This section concerns a nanobody directed against the addiction module component from Hydrotalea. Both chains are numbered sequentially from their first residue.

Target: MSLFTEETLILYLYQETEPKLTREIEAALEDDIFLQEKLKMLQRSIKQLERLKNQSKLPREESVKSILAYAKKHAKK

Starting binder: QVQLVESGGGLVQAGGSLRLSCAASGFSEDVWRMEWYRQAPGKEREGVASLNLIGHGTRYADSVKGRFTISRDNAKNTVYLQMNSLKPEDTAVYYCNVFGEPIGGRVRPYWGQGTQVTVSA

In silico complex, binder last:
Amino acid sequence: MSLFTEETLILYLYQETEPKLTREIEAALEDDIFLQEKLKMLQRSIKQLERLKNQSKLPREESVKSILAYAKKHAKK
Amino acid sequence: QVQLVESGGGLVQAGGSLRLSCAASGFSEDVWRMEWYRQAPGKEREGVASLNLIGHGTRYADSVKGRFTISRDNAKNTVYLQMNSLKPEDTAVYYCNVFGEPIGGRVRPYWGQGTQVTVSA
């Protein structure tokens, strides 16, 4: 089973995934409605968090943890 | 639906500069990444520059690094491509595209007419 963790999808959104993984994610996004919705939720959560916290000041790894925590709290919005 | 209108192309001599604009209407808050592409006659469309609203990152094709700059005007929903030190090989039709709604990732092709850039020797 192809597994794209939420952490990997966040890295993709920041354009930090290696080229092979980037191509795999983008190919899957063409047909996988669940992956599309998960990515939508994550990018919305990142944008909301950035408005509240000025994310450019956080270390990358801690930013990912903060994004995941925020997304899990607000997953149904 | 997002609609994209490119402008700012023209004829310029090598070494010159142009600024391209991409005006978006119907722009959704779910758009998170904007890109410029180009297609020269007889060649495949290639990526030129990308602006990521997440983390405020930019990326460039190797062939344009140091010469082209992508930027955004948040107030006008407009993205720009500043092209300096133009070379004849930059001659192409330039297109913009966005990532986000309706699909959440790669936007299905909302390729406009593009804007022609011609660089004479």
């Amino acid at each position: 089973m192809s597994l794209f963790t939420e952490e990997t999808l966040i890295l993709y959104l920041y354009q930090e995934t290696e080229p092979k993984l980037t191509r795999e994610i983008e190919a899957a996004l063409e047909d996988d409605i669940f992956l599309q919705e998960k990515l939508k939720m994550l990018q919305r959560s990142i944008k909301q968090l950035e408005r509240l916290k000025n994310q450019s000041k956080l270390p990358r790894e801690e930013s990912v943890k903060s994004i995941l925590a925020y997304a899990k709290k607000h997953a149904k919005k | 639906q997002v609609q994209l209108v490119e402008s700012g192309g023209g004829l310029v001599q090598a070494g010159g500069s142009l600024r391209l604009s991409c005006a978006a209407s119907g722009f959704s808050e779910d758009v998170w990444r904007m890109e410029w592409y180009r297609q020269a006659p007889g060649k495949e469309r290639e990526g030129v520059a990308s602006l990521n609203l997440i983390g405020h990152g930019t990326r460039y094709a190797d062939s344009v690094k140091g010469r082209f700059t992508i930027s955004r005007d948040n107030a006008k929903n407009t993205v720009y491509l500043q092209m300096n030190s133009l070379k004849p090989e930059d001659t192409a039709v330039y297109y913009c595209n966005v990532f986000g709604e309706p699909i959440g990732g790669r936007v299905r092709p909302y390729w406009g007419q593009g804007t022609q850039v011609t660089v004479s020797a």

Every structure and every outcome described here is computed by a structure prediction model; no binding has been measured in an assay.

D30G + G104H

With D30G + G104H, the binder is expected to bind less tightly. D30 lies in CDR1 of the binder, where the parent sequence places it in a salt bridge with target R44, in contact with that side chain, and within hydrogen-bonding reach of target Q43. G104, in CDR3, makes only slight contact with target Q36. Neither new residue is placed reliably by the model. Glycine has no side chain with which to replace the acid, which plausibly contributes to the loss, but H104 changes at the same time and its share cannot be separated. The parent sequence is retained.

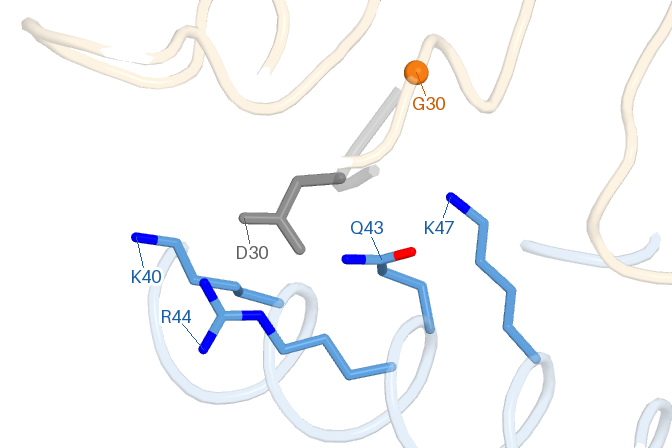
Close-up of D30G laid onto the earlier design's pose, with the old side chain in gray, the new residue in orange and target residues K40, Q43, R44 and K47 in blue. Each close-up shows one of several predicted models, with close polar atoms joined by dashes; a bond that most other predictions lack is treated as absent in the text.

I54W

The predicted outcome of I54W is a loss of binding to the target. I54 sits in CDR2, and in the parent sequence its side chain rests against target L13, Y14, Q43 and I46, a largely nonpolar patch. The position of W54 is not predicted with confidence, so its new contacts cannot be described. Tryptophan is also nonpolar but much larger, and a likely reading is that the space filled by isoleucine does not readily accommodate it. I54 stays.

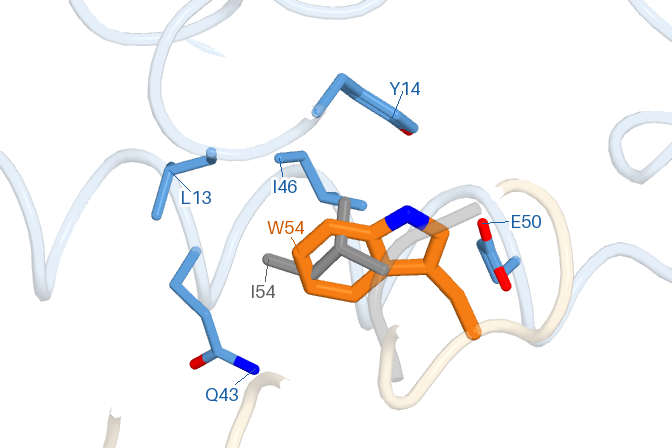
Close-up of I54W with target residues L13, Y14, Q43, I46 and E50.

E101M

The E101M variant is predicted to be an impaired binder. E101, in CDR3, forms a salt bridge with target K40 in the parent sequence. The model gives no dependable placement for M101. Methionine is uncharged and cannot form that salt bridge, so the loss of charge pairing with K40 is the probable cause. The parent sequence keeps E101.

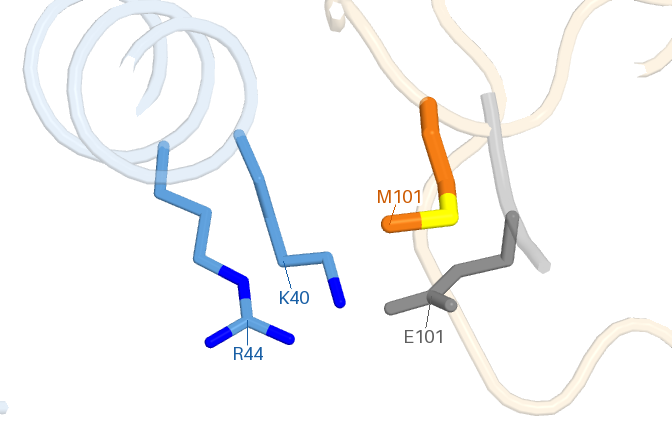
Close-up of E101M laid onto the earlier design's pose, with target residues K40 and R44.

E29D + V31T

E29D + V31T probably gives a worse binder, according to the model. Both positions are in CDR1, and in the parent sequence both hydrogen-bond to target K47 through their backbones rather than their side chains. After the substitutions, D29 only grazes K47 and T31 has no lasting contact with the target. The salt bridge between binder E101 and target K40 also disappears, although E101 itself is unchanged. The lost contacts agree with the outcome, but they do not show which substitution is responsible. Neither is carried forward.

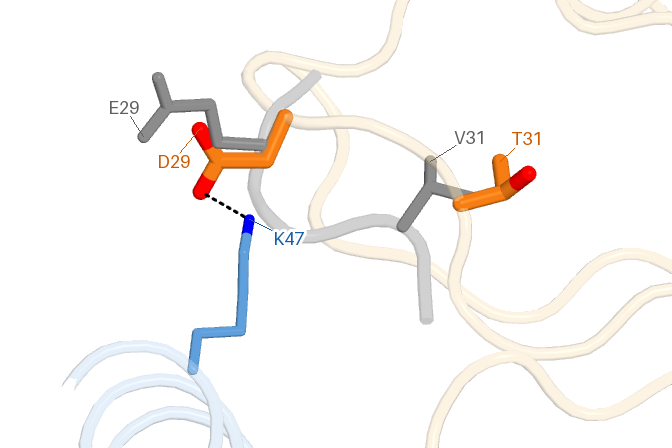
Close-up of E29D + V31T with target residue K47.

S50D + P102F

With S50D + P102F, the binder is expected to bind much less tightly. S50, in CDR2, hydrogen-bonds to target Q15 in the parent sequence, while P102, in CDR3, only brushes target K40. The model is unsure where either replacement lies. One substitution introduces a negative charge and the other a large aromatic ring, and since they were made together the large predicted loss cannot be assigned to either. The parent sequence is unchanged.

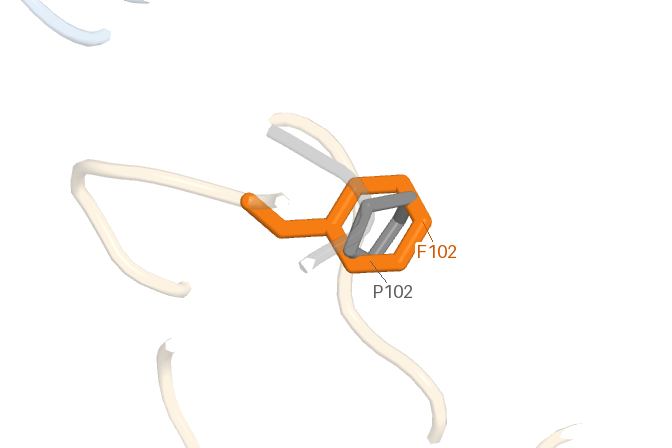
Close-up of P102F, with no target residue close enough to be drawn.

D30R + G105L

The predicted outcome of D30R + G105L is a large loss of binding to the target. D30 again begins with its salt bridge to target R44 and its hydrogen bond to target Q43; G105, in CDR3, lies at the edge of contact with target L29. Neither R30 nor L105 has a trustworthy predicted position. Arginine reverses the charge at position 30, and repulsion from R44 is a reasonable inference for part of the loss. The contribution of G105L remains unknown. D30 and G105 are both kept.

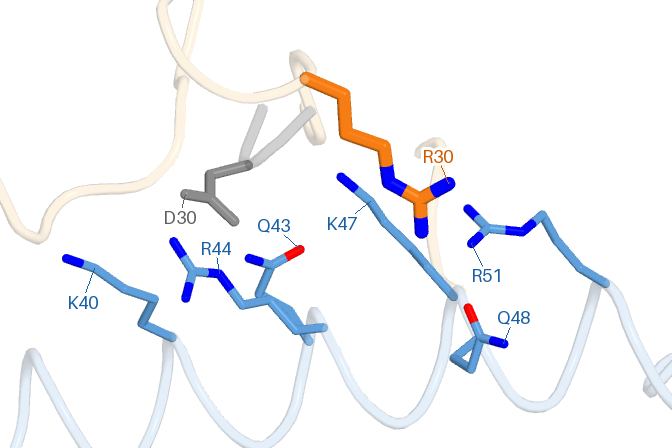
Close-up of D30R laid onto the earlier design's pose, with target residues K40, Q43, R44, K47, Q48 and R51.

N52S

The N52S variant is predicted to be an impaired binder. N52 is a CDR2 residue whose side chain, in the parent sequence, hydrogen-bonds both to the backbone of target L13 and to target Q15, and also lies against Q15. The placement of S52 is uncertain. Serine is polar but shorter, so it probably cannot maintain the same set of contacts. N52 remains in the parent sequence.

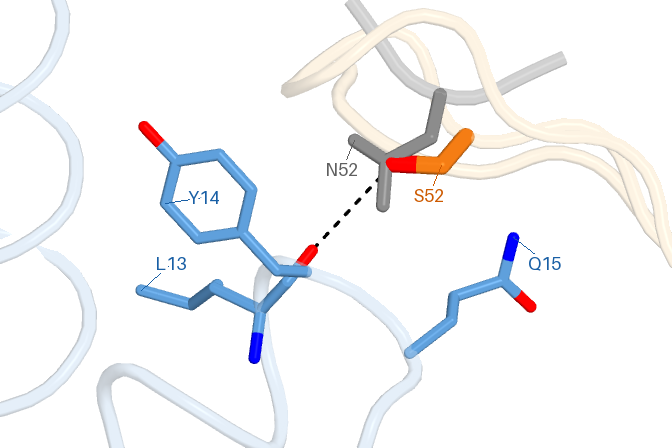
Close-up of N52S with target residues L13, Y14 and Q15.

N52R

N52R is probably a much worse binder, as modelled. The parent contacts are those just described: N52 joined to the backbone of target L13 and to target Q15. The model does not settle on a position for R52. Arginine can also form hydrogen bonds, but it is far longer than asparagine and carries a positive charge, so poor fit at this site is the simplest inference. The parent sequence again keeps N52.

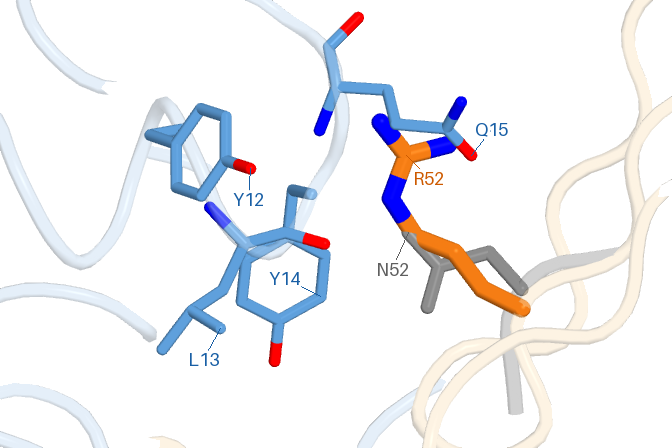
Close-up of N52R laid onto the earlier design's pose, with target residues Y12, L13, Y14 and Q15.

V31W + G55K

With V31W + G55K, the binder is expected to bind less tightly. In the parent sequence V31, in CDR1, hydrogen-bonds to target K47 through its backbone, and G55, in CDR2, touches target Y14 and E50 only lightly. Both new side chains are much larger, and neither is confidently positioned. K55 could in principle pair with the acidic E50, but no such contact is established. The contacts do not explain the loss or divide it between the substitutions, and neither is retained.

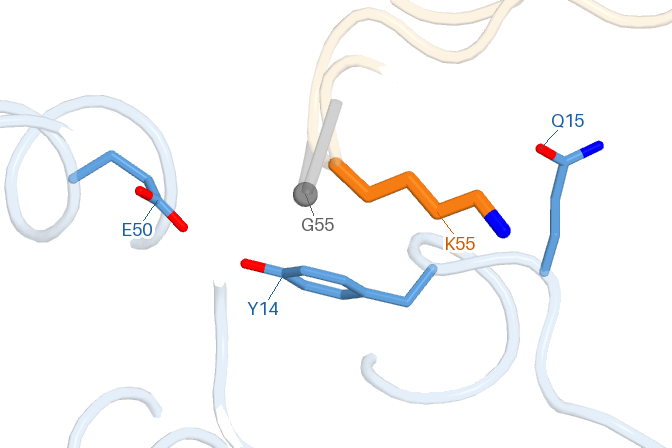
Close-up of G55K with target residues Y14, Q15 and E50.

F99L + I103N

The predicted outcome of F99L + I103N is a gain in binding to the target. Both residues are in CDR3. F99 makes only marginal contact with target Y12 and E26, whereas L99 settles against Y12; position 103 has no lasting target contact before or after. The binder also shifts on the target. Binder E29 exchanges its backbone hydrogen bond to K47 for a salt bridge with the same residue, W32 gains contact with target L39 and K40, and D30 loses its hydrogen bond to Q43 and its packing against R44. The better nonpolar contact at Y12 may contribute, though the role of I103N is not isolated. Both substitutions enter the parent sequence.

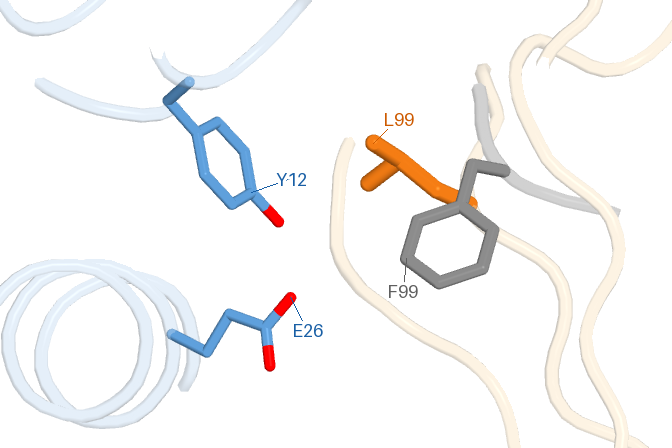
Close-up of F99L with target residues Y12 and E26.

N52Y + V107D

The N52Y + V107D variant is predicted to be a severely impaired binder. N52 still hydrogen-bonds to the backbone of target L13 and to target Q15, and V107, in CDR3, rests against target K40. Neither Y52 nor D107 can be placed with confidence. Tyrosine is much bulkier than asparagine, which may disturb the CDR2 contacts, but D107 could be equally responsible. The parent sequence, now carrying L99 and N103, stands.

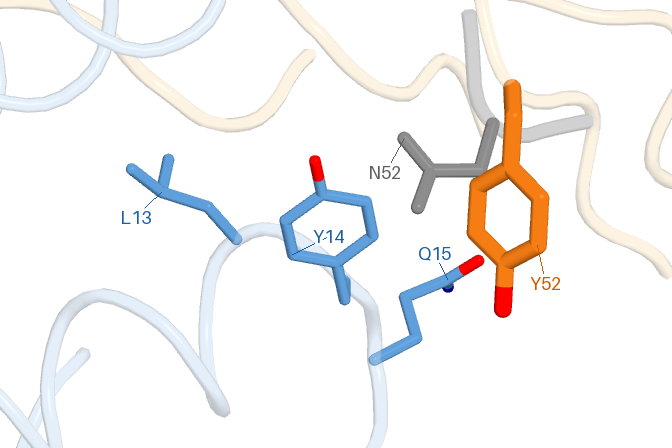
Close-up of N52Y laid onto the earlier design's pose, with target residues L13, Y14 and Q15.

V107R

V107R is probably a much worse binder, on the model's estimate. In the parent sequence V107 lies against target K40. R107 has no reliable position in the prediction. The substitution replaces a compact nonpolar side chain with a long, positively charged one beside a lysine, so size and charge both offer plausible reasons for the loss. V107 is kept.

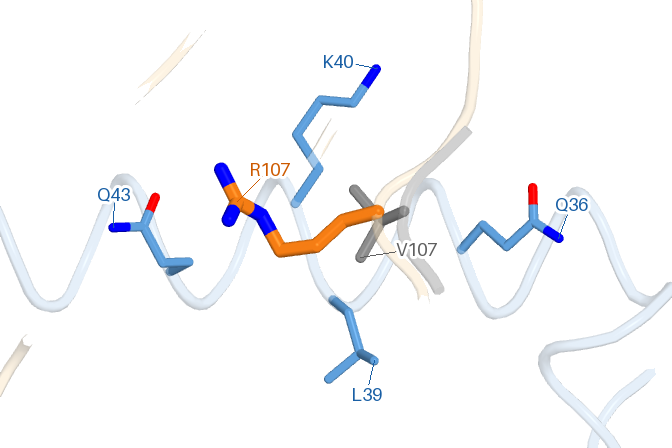
Close-up of V107R laid onto the earlier design's pose, with target residues Q36, L39, K40 and Q43.

R108N

With R108N, the binder is expected to bind much less tightly. R108, in CDR3, forms a salt bridge with target E30 in the parent sequence; N108 has no stable contact with the target. The pose shifts as well. E29 regains its backbone hydrogen bond to K47 but loses its salt bridge there, and D30 regains its hydrogen bond to Q43 and packs against K40. W32 loses contact with K40, and R33 loses a hydrogen bond to target Y12. Asparagine is neutral, so loss of the charge pair with E30 is the likeliest contributor. In this parent sequence, R108 is retained.

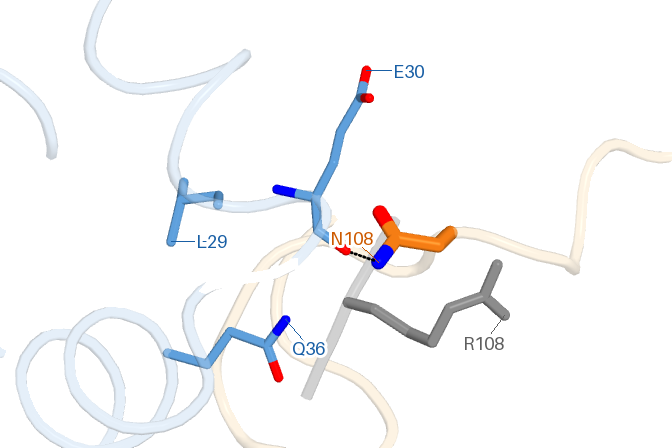
Close-up of R108N, with the old binder laid onto the new pose and target residues L29, E30 and Q36.

R106K

The predicted outcome of R106K is a gain in binding to the target. R106, in CDR3, packs against target I33 and Q36 in the parent sequence. K106 keeps its contact with Q36 and its side chain gains a hydrogen bond to the backbone of target E30. Elsewhere, R33 loses its hydrogen bond to target Y12 and P109 no longer packs on target L29. The positive charge is conserved, and the new bond near E30 may help, but the mixed contact changes do not fully account for the gain. K106 joins the parent sequence.

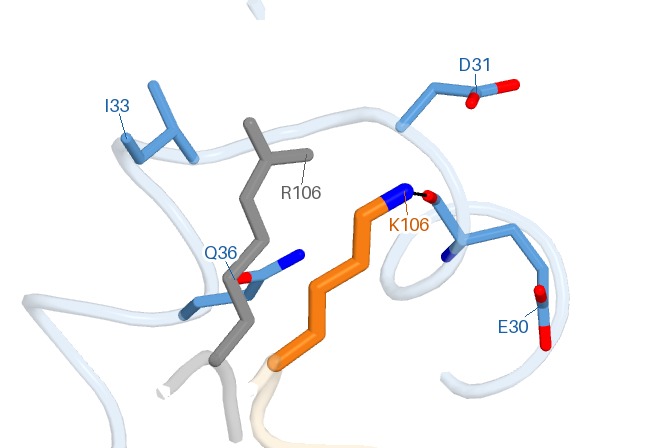
Close-up of R106K with target residues E30, D31, I33 and Q36.

I54R

The I54R variant is predicted to be a severely impaired binder. I54 in the parent sequence covers target L13, Y14, Q43 and I46. R54 retains contact with I46 and forms a salt bridge with target E50, but the other contacts are lost, as is the salt bridge between binder E101 and target K40. The inference is that one new charge pair does not compensate for removing a nonpolar side chain from this patch. I54 is kept.

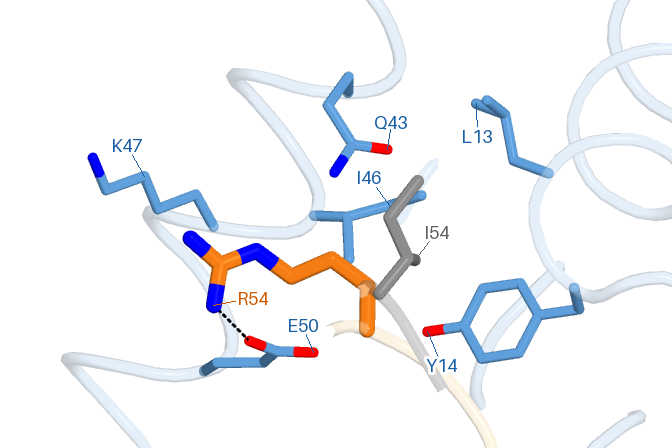
Close-up of I54R with target residues L13, Y14, Q43, I46, K47 and E50.

P102D + R108N

P102D + R108N is probably a better binder, by the model's prediction. Both substitutions are in CDR3. Position 102 has no lasting target contact before or after. R108 begins with a salt bridge to target E30, and N108 replaces it with a hydrogen bond to the same residue. Binder H56 gains a hydrogen bond to target E50, and G105 gains one to K40 through its backbone, while K106 loses its hydrogen bond to the E30 backbone and its packing on Q36. R108N alone was unfavorable in an earlier parent sequence, but K106 and D102 are both new since then, so the contacts do not identify the reason for the difference. Both substitutions are carried forward.

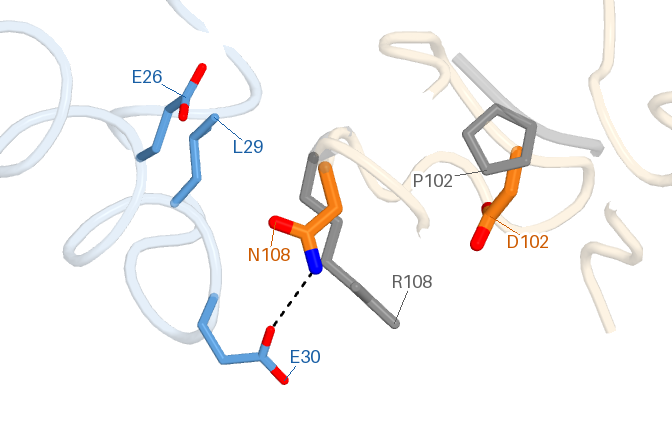
Close-up of P102D + R108N with target residues E26, L29 and E30.

G55Y + L99F

With G55Y + L99F, the binder is expected to bind much less tightly. G55 touches target Y14 only slightly, whereas Y55 packs against Y14 and E50 and its side chain hydrogen-bonds to Q15 and to the Y14 backbone. F99 keeps the contact that L99 made with Y12 and adds one with L29. R59 also gains a hydrogen bond to the Y14 backbone, and I54 gains contact with K47 but leaves Y14; H56 loses its hydrogen bond to E50. The added contacts do not explain so large a loss, which cannot be assigned to one substitution. G55 and L99 remain.

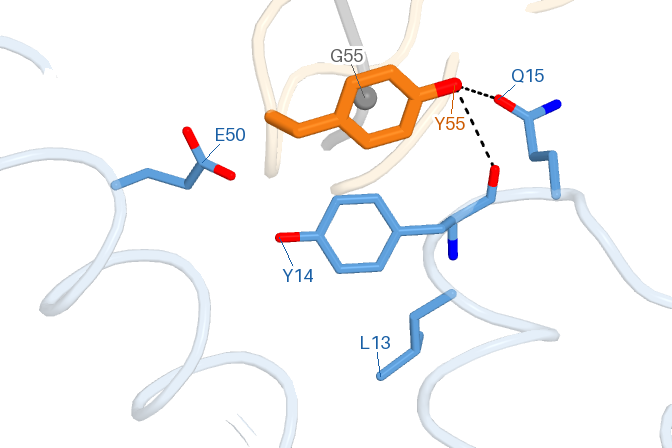
Close-up of G55Y with target residues L13, Y14, Q15 and E50.

L99Q + V107I

The predicted outcome of L99Q + V107I is a large loss of binding to the target. In the parent sequence L99 packs against target Y12, while V107 packs against Q36 and K40 and hydrogen-bonds to Q36 through its backbone. The model leaves both replacements without a dependable position. Glutamine is polar where leucine is nonpolar, which may weaken the contact with Y12, but the effect of the bulkier isoleucine is not isolated. Neither substitution is adopted.

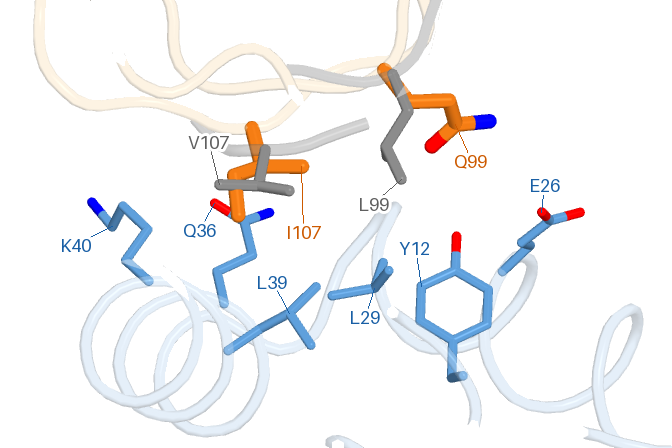
Close-up of L99Q + V107I with target residues Y12, E26, L29, Q36, L39 and K40.

N52S in the later parent sequence

The N52S variant of this later parent sequence is predicted to be an impaired binder. N52 still hydrogen-bonds to the backbone of target L13 and to target Q15 while packing against Q15. Here S52 is clearly placed: it retains the packing but loses the hydrogen bonds. Serine's shorter side chain is the likely reason. N52 therefore stays.

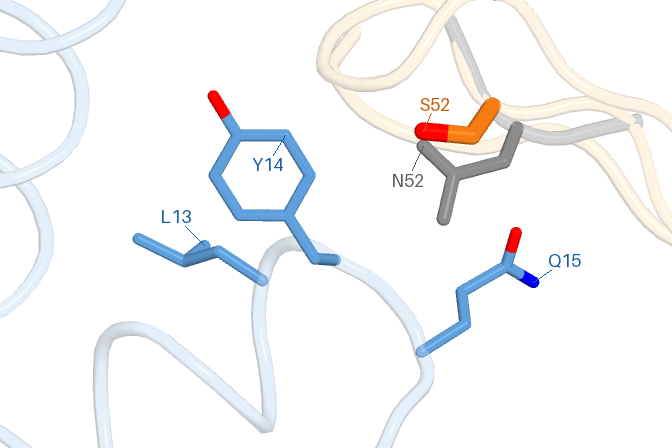
Close-up of N52S with target residues L13, Y14 and Q15.

The best design

The best design is the parent sequence that emerged from P102D + R108N. It differs from the starting binder by F99L, P102D, I103N, R106K and R108N, and is predicted to bind far better than that binder.

Best design: QVQLVESGGGLVQAGGSLRLSCAASGFSEDVWRMEWYRQAPGKEREGVASLNLIGHGTRYADSVKGRFTISRDNAKNTVYLQMNSLKPEDTAVYYCNVLGEDNGGKVNPYWGQGTQVTVSA

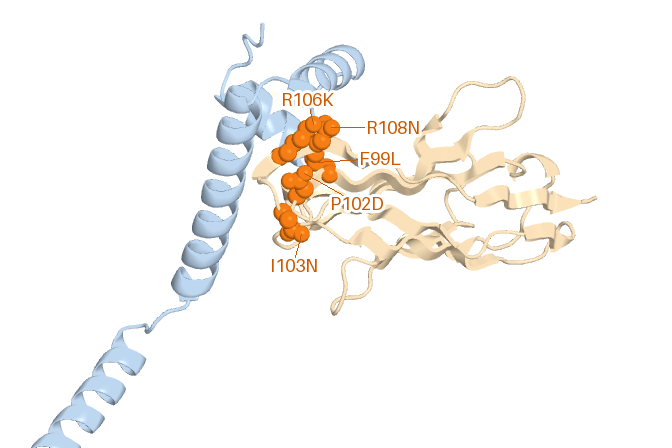
The whole final complex, with the target in pale blue, the binder in pale orange and the side chains that differ from the start shown as orange spheres.

What this target wants from a binder

The predictions favor a CDR2 that pairs precise polar contacts with a nonpolar anchor. Position 52 is best served by asparagine, which reaches the L13 backbone and Q15: serine is predicted to be worse in both parent sequences and arginine much worse, while tyrosine was tested only alongside V107D. Position 54 wants a medium-sized nonpolar side chain against L13, Y14, Q43 and I46; tryptophan and arginine both lose out. S50 also contacts Q15, though its only replacement came with another substitution.

In CDR3, an acid at position 101 suits K40, and lysine at 106 is favored over arginine, ending in a salt bridge with E30. Valine suits position 107, where arginine alone is strongly unfavorable; aspartate and isoleucine were tried only in combination. Leucine at 99 rests well against Y12, but every test there included a second substitution. Asparagine at 108 depends on its surroundings, failing alone in one parent sequence and succeeding with P102D in a later one.

In CDR1, W32 packs around L13, L39, K40 and Q43, and R33 pairs with E26. Neither was varied, so their importance is inferred from contacts alone. An acid at position 30 appears preferable to glycine or arginine, with the doubt that both came in pairs.

The predictions advise against adding positive charge beside K40 or R44, exchanging the nonpolar residue at 54 for a charged one, or enlarging position 52. They also caution against judging a substitution by added contacts alone, since G55Y + L99F gains several and is still predicted to bind much less tightly.